Minibinder design against the Fannyhessea vaginae PTS sugar transporter subunit IIB

The site on subunit IIB of the Fannyhessea vaginae PTS sugar transporter posed a problem of mixed chemistry. Methionines, prolines and other nonpolar residues lay among hydroxyl groups, amides and two positive charges. A binder had to cover the greasy parts without leaving the polar groups buried and unpaired.

Target sequence: MVKILLACSAGMSTSLLVNKMQTYAASKNIDASIEAKPVIEAKRCMNEWDIVLLGPQVRYMCKDFSELADESTCVDVIPPVSYGTMNGEAVVQFALEHLSNVTENK

Starting minibinder, 91 residues: GRLERVAKRVIELAIEVARKHGFSEEVLREFTRQLYKALELRVKNGVTSPEIPADAALMYFLYLLDKAGAKNADEIVEEARRLVDKYMASQ

Predicted starting complex, target first:
């Protein structure tokens, strides 16, 4: 099971994006746990997740999150083009590609 | 419909802020075209609520500013966000 956390400002856009991501994952039989949390809560639990994707509006915090991440957790920013178009498929693919690249660096 | 009216106003506010920051009218026309294309894509991806377009549009605007090489893209977007927030509060 792939655990994907979105760290953003709370809002309807983030909830909708999570819904689109969950729908895509289910349609492709991808075993994924996808949630969104406000940045403060995300920092508290981030190392329980495989990848943490920052909303573009908080992308400046990427360095802070990366410094808090242990070796089990990847950190990156949601591509603004995918966020701006609510493309849940593209965000899931971005997350899986990122995680695949980490495991293939051996 | 209402989705389109809200999105149009958000786009107008973003473009007015970009104009104040010195972007040429040719670049602003391209930003406008791309922001409307992003709206079309959001509709294809199932966005039907007018409240959702404002944040998504501003993040696409951020992408366009970064792509255009704006060194102060975050400041421009936050200025636009303040105007958009005032508009949305009045709806």
């Amino acid at each position: 099971m792939v655990k994907i956390l979105l760290a953003c400002s709370a809002g309807m856009s983030t909830s909708l994006l999570v819904n689109k991501m969950q729908t895509y994952a289910a349609s492709k039989n991808i075993d994924a746990s996808i949630e969104a949390k406000p940045v403060i809560e995300a920092k508290r639990c981030m190392n329980e997740w495989d990848i943490v994707l920052l909303g573009p509006q908080v992308r400046y915090m990427c360095k802070d999150f990366s410094e808090l991440a242990d070796e089990s957790t990847c950190v990156d920013v949601i591509p603004p083009v995918s966020y701006g178009t609510m493309n849940g498929e593209a965000v899931v693919q971005f997350a899986l590609e990122h995680l695949s690249n980490v495991t293939e660096n051996k | 419909g209402r989705l389109e009216r809200v999105a149009k106003r958000v786009i107008e506010l973003a473009i007015e802020v970009a104009r104040k920051h010195g972007f040429s009218e040719e670049v602003l026309r391209e930003f406008t075209r791309q922001l409307y294309k992003a709206l079309e894509l959001r509709v294809k991806n199932g966005v039907t609520s007018p409240e959702i377009p404002a944040d998504a549009a501003l993040m696409y605007f951020l992408y366009l500013l970064d792509k255009a090489g704006a060194k102060n893209a975050d400041e421009i977007v936050e200025e636009a966000r303040r105007l958009v927030d005032k508009y949305m509060a009045s709806q």

All structures and binding outcomes here were computed predictions, with no affinity measurements behind them. In each round, a script made one mutation in the reference, meaning the best design so far. Mutations were dropped unless they produced a new reference.

Round 1. The mutation p.Ala68Arg replaced an alanine in binder helix 3 that had no lasting contact with the target. The short version: likely much better binding, and the variant became the reference. The arginine formed no lasting contact either, so the interface did not explain the gain.

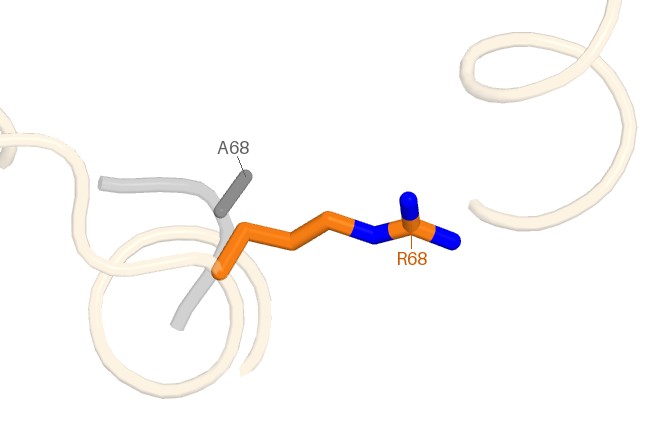
The p.Ala68Arg site, with the old side chain gray and the new one orange; target residues, blue in close-ups, were too distant to draw. Each close-up shows one of several predicted models, with close polar atoms joined by dashes; only those that persist from model to model count as bonds in the text.

Round 2. In binder helix 4, p.Arg81Lys changed an arginine that only grazed target Gln57. The predicted binding call was a severe weakening relative to the reference. Lysine kept the positive charge but had no persistent target contact. Losing so faint a touch did not account for so large a drop.

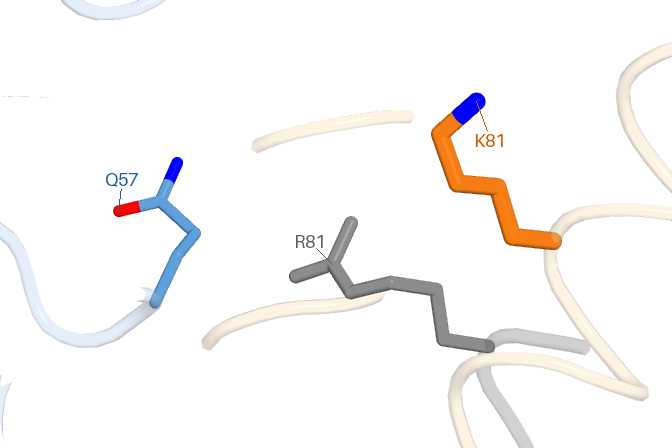
Binder p.Arg81Lys beside target Gln57.

Round 3. Binder Ala56, in helix 3, rested against target Gly84 before p.Ala56Glu. The computed verdict was greatly reduced binding. The variant could not be placed reliably on the target. Glycine lets a neighbouring helix come very close, so there was probably little room for a longer side chain, least of all a charged one.

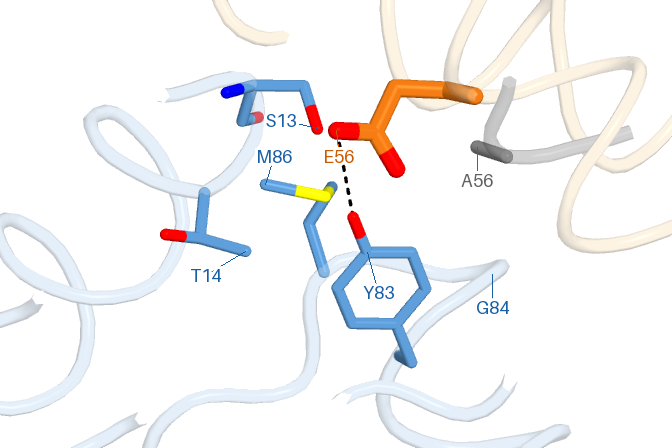
Binder p.Ala56Glu with target Ser13, Thr14, Tyr83, Gly84 and Met86.

Round 4. The mutation p.Asp55Trp removed a helix 3 aspartate that hydrogen-bonded to target Ser13, Gln57 and Tyr83 and also lay against the serine and tyrosine. Taken on its own, it appeared to strongly disfavor binding in the prediction. No trustworthy bound arrangement emerged. A bulky indole presumably could neither fit the space nor replace a carboxylate that accepted hydrogen bonds from several partners.

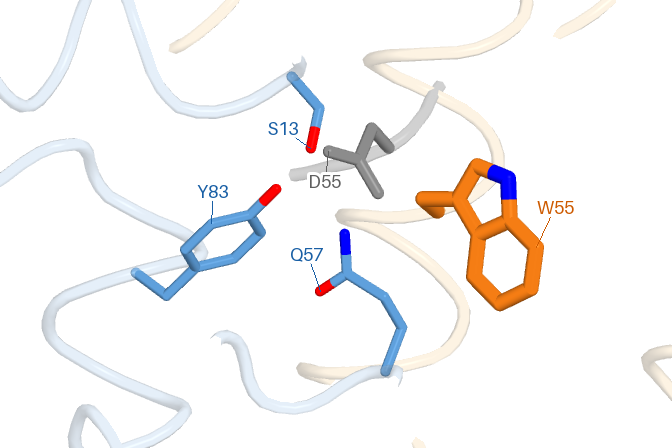
Binder p.Asp55Trp with target Ser13, Gln57 and Tyr83.

Round 5. With p.Leu62Lys, helix 3 gave up a leucine nestled against target Arg59 and Pro80. Predicted binding of the target deteriorated sharply. The variant's position on the target was uncertain. Leucine's nonpolar fit against the arginine and the proline ring was probably lost, and a positive charge so near that arginine may have added repulsion.

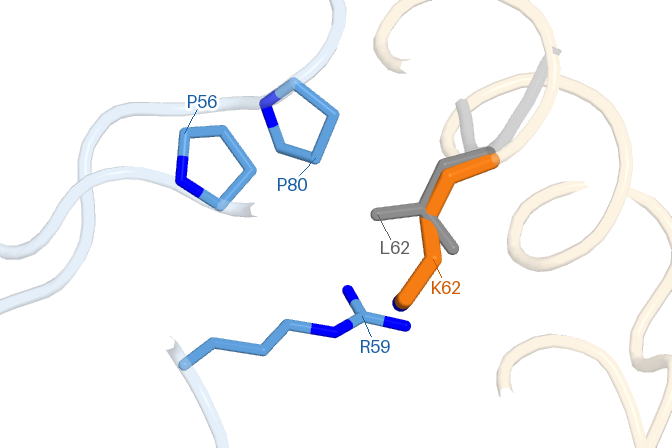
Binder p.Leu62Lys laid onto the earlier design's pose, with target Pro56, Arg59 and Pro80.

Round 6. In binder helix 2, p.Arg42Tyr replaced an arginine that hydrogen-bonded to the backbone of target Gly84 and lay across Gly84 and Thr85. The short version: likely much worse binding. Tyrosine kept the hydrogen bond but not the packing. Binder Asn45 also lost its hydrogen bonds to target Lys20 and Thr85, and binder Val47 came off target Met86. The rigid ring seemed to have unseated the neighbouring stretch of binder.

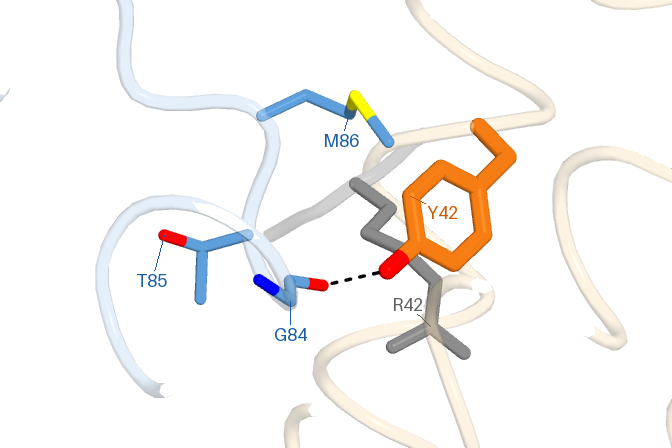
Binder p.Arg42Tyr with target Gly84, Thr85 and Met86.

Round 7. The mutation p.Leu62Phe put an aromatic ring in place of the binder leucine touching target Arg59 and Pro80. The modelled binding call was much weaker than for the reference. Phenylalanine still met the arginine but no longer the proline, suggesting that this position needed a particular shape as well as nonpolar character.

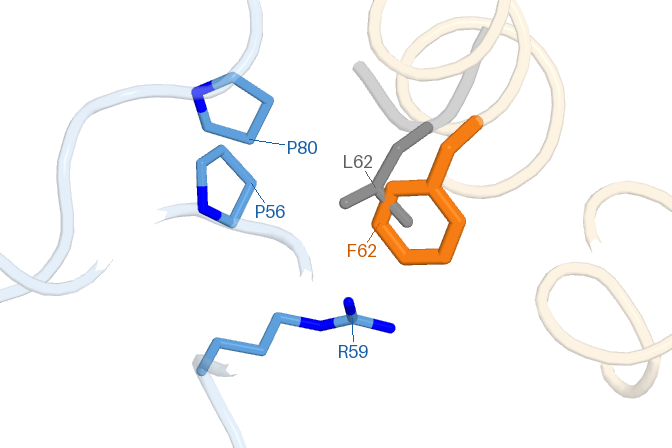
Binder p.Leu62Phe with target Pro56, Arg59 and Pro80.

Round 8. Binder Asp74, in helix 4, formed a salt bridge with target Arg59 before p.Asp74Val. The predicted verdict was greatly reduced binding. Valine only brushed the arginine. In addition, binder Asp55 lost its hydrogen bond to target Gln57, and binder Met59 left target Pro56. The charge pair had probably helped hold the neighbouring interface in register.

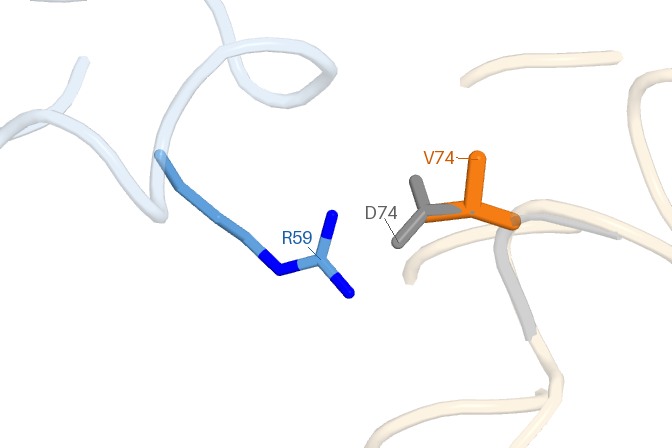
Binder p.Asp74Val near target Arg59, with the old binder laid onto the new pose.

Round 9. The mutation p.Arg42Gln shortened and neutralized the binder side chain that bonded to the backbone of target Gly84 and covered Gly84 and Thr85. Taken on its own, it appeared to favor binding in the model, and the variant became the reference. Glutamine retained the hydrogen bond and the Thr85 contact, while binder Glu51 gained a contact with target Met12. A slim amide may have supplied the same bond with less bulk, letting the binder settle differently.

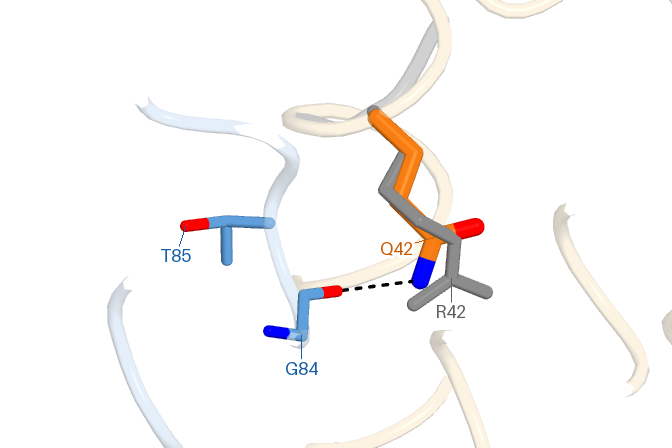
Binder p.Arg42Gln with target Gly84 and Thr85.

Round 10. With p.Asp55Tyr, a phenol replaced the binder carboxylate that linked target Ser13, Gln57 and Tyr83. Computed binding of the target deteriorated severely. No dependable model of the complex resulted. Although tyrosine can hydrogen-bond, its single hydroxyl sits at the end of a large ring and, like tryptophan, it probably could not reproduce aspartate's compact network.

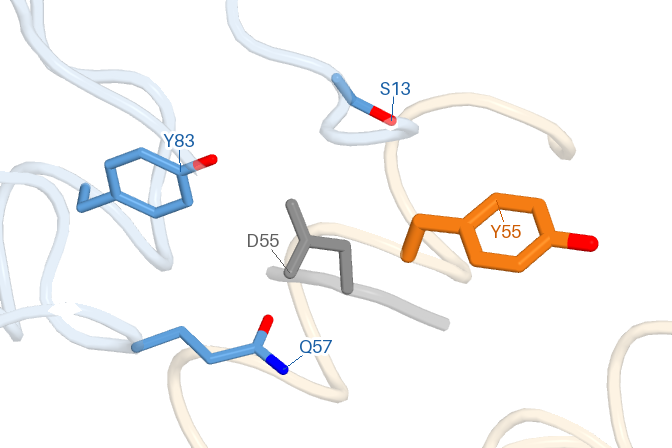
Binder p.Asp55Tyr with target Ser13, Gln57 and Tyr83.

Round 11. The mutation p.Leu62Val trimmed the binder leucine that leaned on target Arg59 and Pro80. The short version: likely far worse binding. The prediction gave no reliable placement. Valine is shorter and less suited to a helix, and may have been unable to span both partners. Alongside lysine and phenylalanine, it pointed to a close match for leucine's shape.

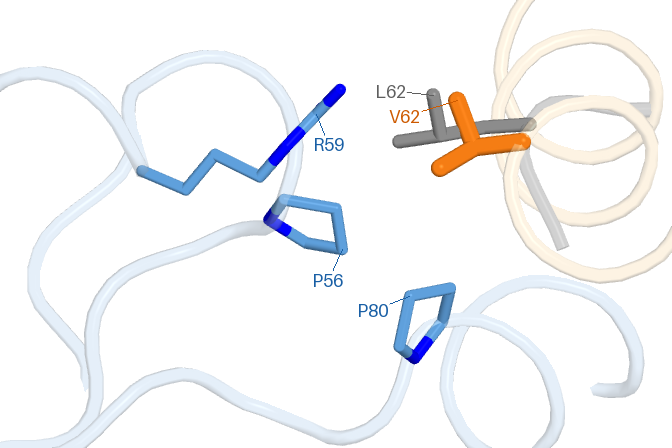
Binder p.Leu62Val with target Pro56, Arg59 and Pro80.

Round 12. In p.Ala56Leu, a larger nonpolar residue replaced the binder alanine facing target Gly84. The predicted binding call was a weakening relative to the reference. Leucine reached target Tyr83, Gly84 and Met86, but binder Ile52 lost its own contact with Met86. The added bulk apparently came at a neighbour's expense, although it cost less than glutamate had.

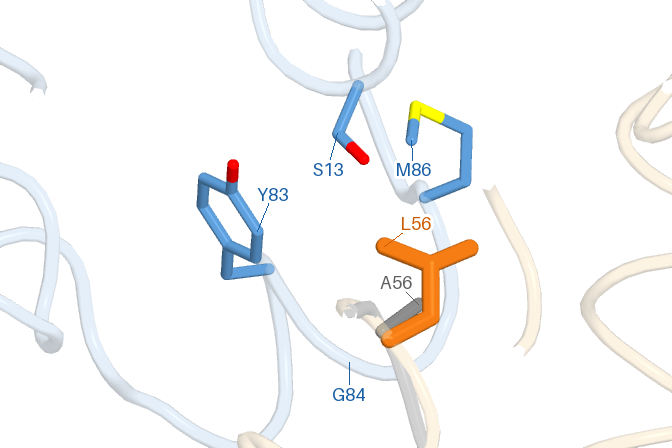
Binder p.Ala56Leu with target Ser13, Tyr83, Gly84 and Met86.

Round 13. Binder Met59, in helix 3, sat against target Pro56, Gln57 and Tyr83 before p.Met59Lys. The computed verdict was drastically reduced binding. The bound position could not be established. Lysine is similarly long and flexible, but it would probably have buried a charge among residues offering no opposite one.

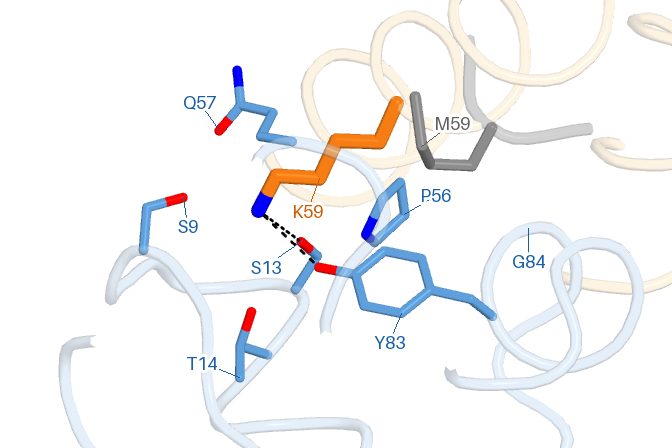
Binder p.Met59Lys with nearby target residues, including Pro56, Gln57 and Tyr83.

Round 14. The mutation p.Gln42Met removed the binder amide that bonded to the backbone of target Gly84 and touched Thr85. Taken on its own, it appeared to strongly disfavor modelled binding. Methionine lay against target Leu16 and Met86 instead, while binder Gln34 reached target Thr85 and binder Asn45 reached Leu16. Binder Leu41 lost its contact with Thr85, and Asn45 lost its hydrogen bonds to target Lys20 and Thr85. Without a side-chain donor at this position, helix 2 seemed to have slipped.

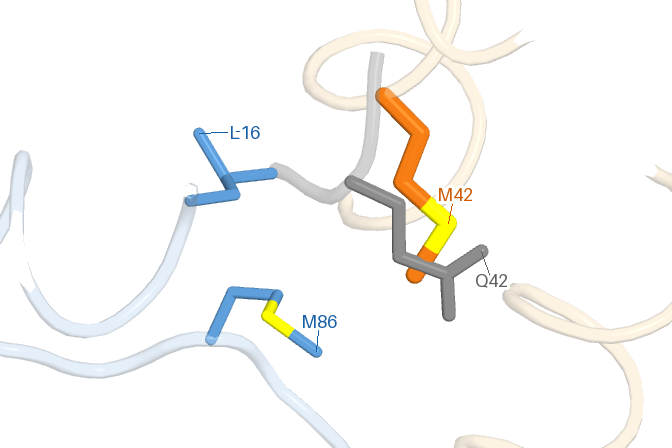
Binder p.Gln42Met near target Leu16 and Met86, with the old binder laid onto the new pose.

Round 15. In binder helix 3, p.Ala57Leu enlarged an alanine that had no consistent target contact. Predicted binding of the target improved, and the variant became the reference. Leucine also stayed clear of the target, so the contacts offered no explanation. Better packing within the binder was one untested possibility.

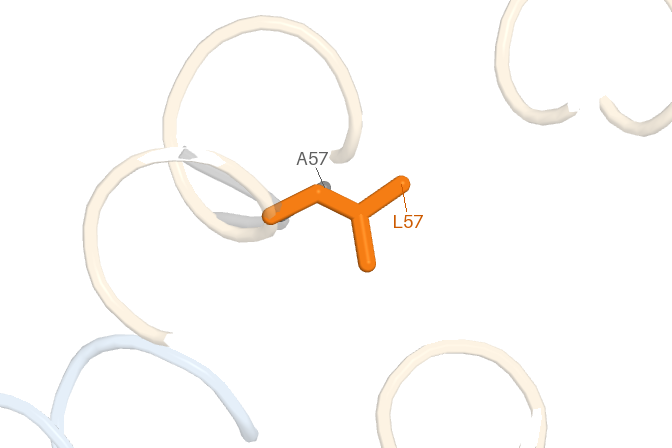
Binder p.Ala57Leu, with no target residue near enough to draw.

Round 16. The mutation p.Arg81Ser replaced the binder arginine that skimmed target Gln57. The short version: likely no real change in binding, so the reference stayed. Serine made no lasting target contact. Neither the faint contact nor the charge therefore seemed necessary, which left the earlier lysine result unexplained.

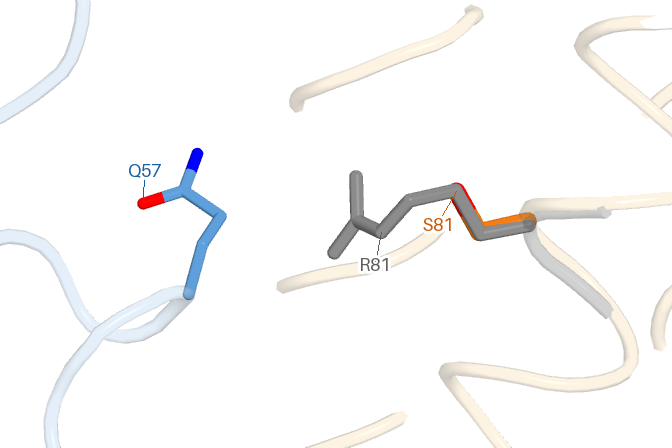
Binder p.Arg81Ser beside target Gln57.

Round 17. With p.Tyr60Phe, helix 3 lost the hydroxyl of a tyrosine lying over target Val81, Gly84 and Thr85. The predicted binding call was essentially unchanged relative to the reference. Phenylalanine covered the same residues, suggesting that the ring did the work and the hydroxyl added little.

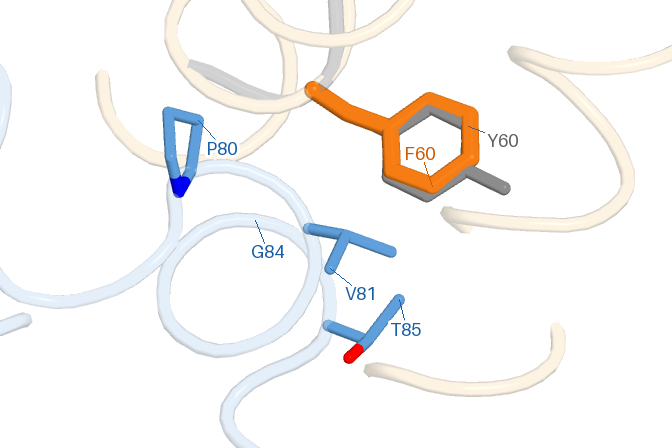
Binder p.Tyr60Phe with target Pro80, Val81, Gly84 and Thr85.

Round 18. Binder Asn45, in helix 2, hydrogen-bonded to the backbone of target Thr85 and touched target Met86 before p.Asn45Glu. The computed verdict was roughly unchanged binding. Glutamate kept the Met86 contact and lost the Thr85 bond, but gained a salt bridge to target Lys20 and a hydrogen bond to it through the binder's backbone. The gains and the loss may have cancelled.

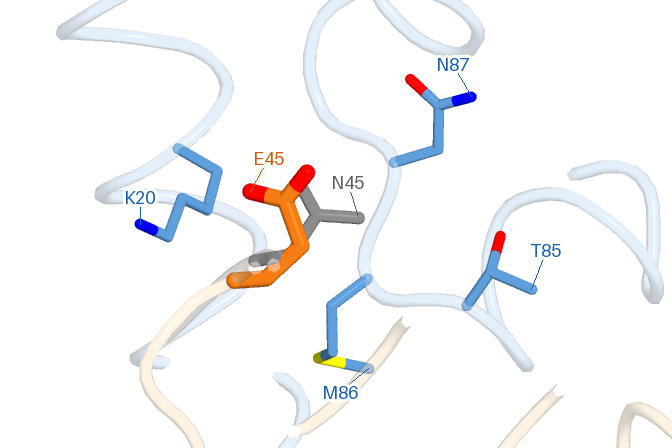
Binder p.Asn45Glu with target Lys20, Thr85, Met86 and Asn87.

The best design overall was the reference from round 15, carrying p.Arg42Gln, p.Ala57Leu and p.Ala68Arg. It had a confidently modelled interface and was predicted to bind far better than the starting design.

Final sequence: GRLERVAKRVIELAIEVARKHGFSEEVLREFTRQLYKALELQVKNGVTSPEIPADALLMYFLYLLDKRGAKNADEIVEEARRLVDKYMASQ

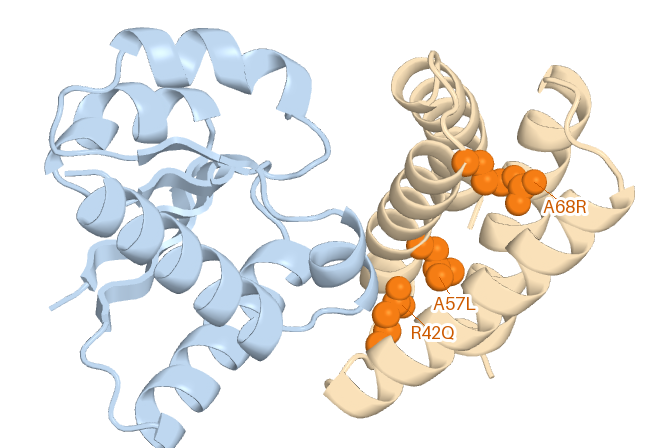
The final complex, with the target pale blue, the binder pale orange and side chains that differ from the start as orange spheres.

The predictions favored a binder whose helix 3 carried most of the interface. They preferred a compact carboxylate at binder position 55 for target Ser13, Gln57 and Tyr83, and a small residue at 56 against target Gly84. Methionine suited position 59, over target Pro56, Gln57 and Tyr83, and leucine suited 62, against target Arg59 and Pro80. Either tyrosine or phenylalanine served at 60. Binder Ile52 and Tyr63 also covered nonpolar target surface but were never varied.

Around this core, the predictions favored a slender hydrogen-bond donor at binder position 42 for the target's Gly84 backbone, with glutamine the best tried. They also favored an acid at 74 for target Arg59, which paired with the untested binder Asp66 as well. Position 45 accepted asparagine or glutamate. Away from the target, leucine at 57 and arginine at 68 were preferred for reasons the contacts did not reveal.

The changes to avoid, by these predictions, were aromatic rings at binder positions 42, 55 and 62, a shorter side chain at 62, bulk or charge at 56, lysine at 59, 62 or 81, and nonpolar replacements for the polar groups at 42 and 74.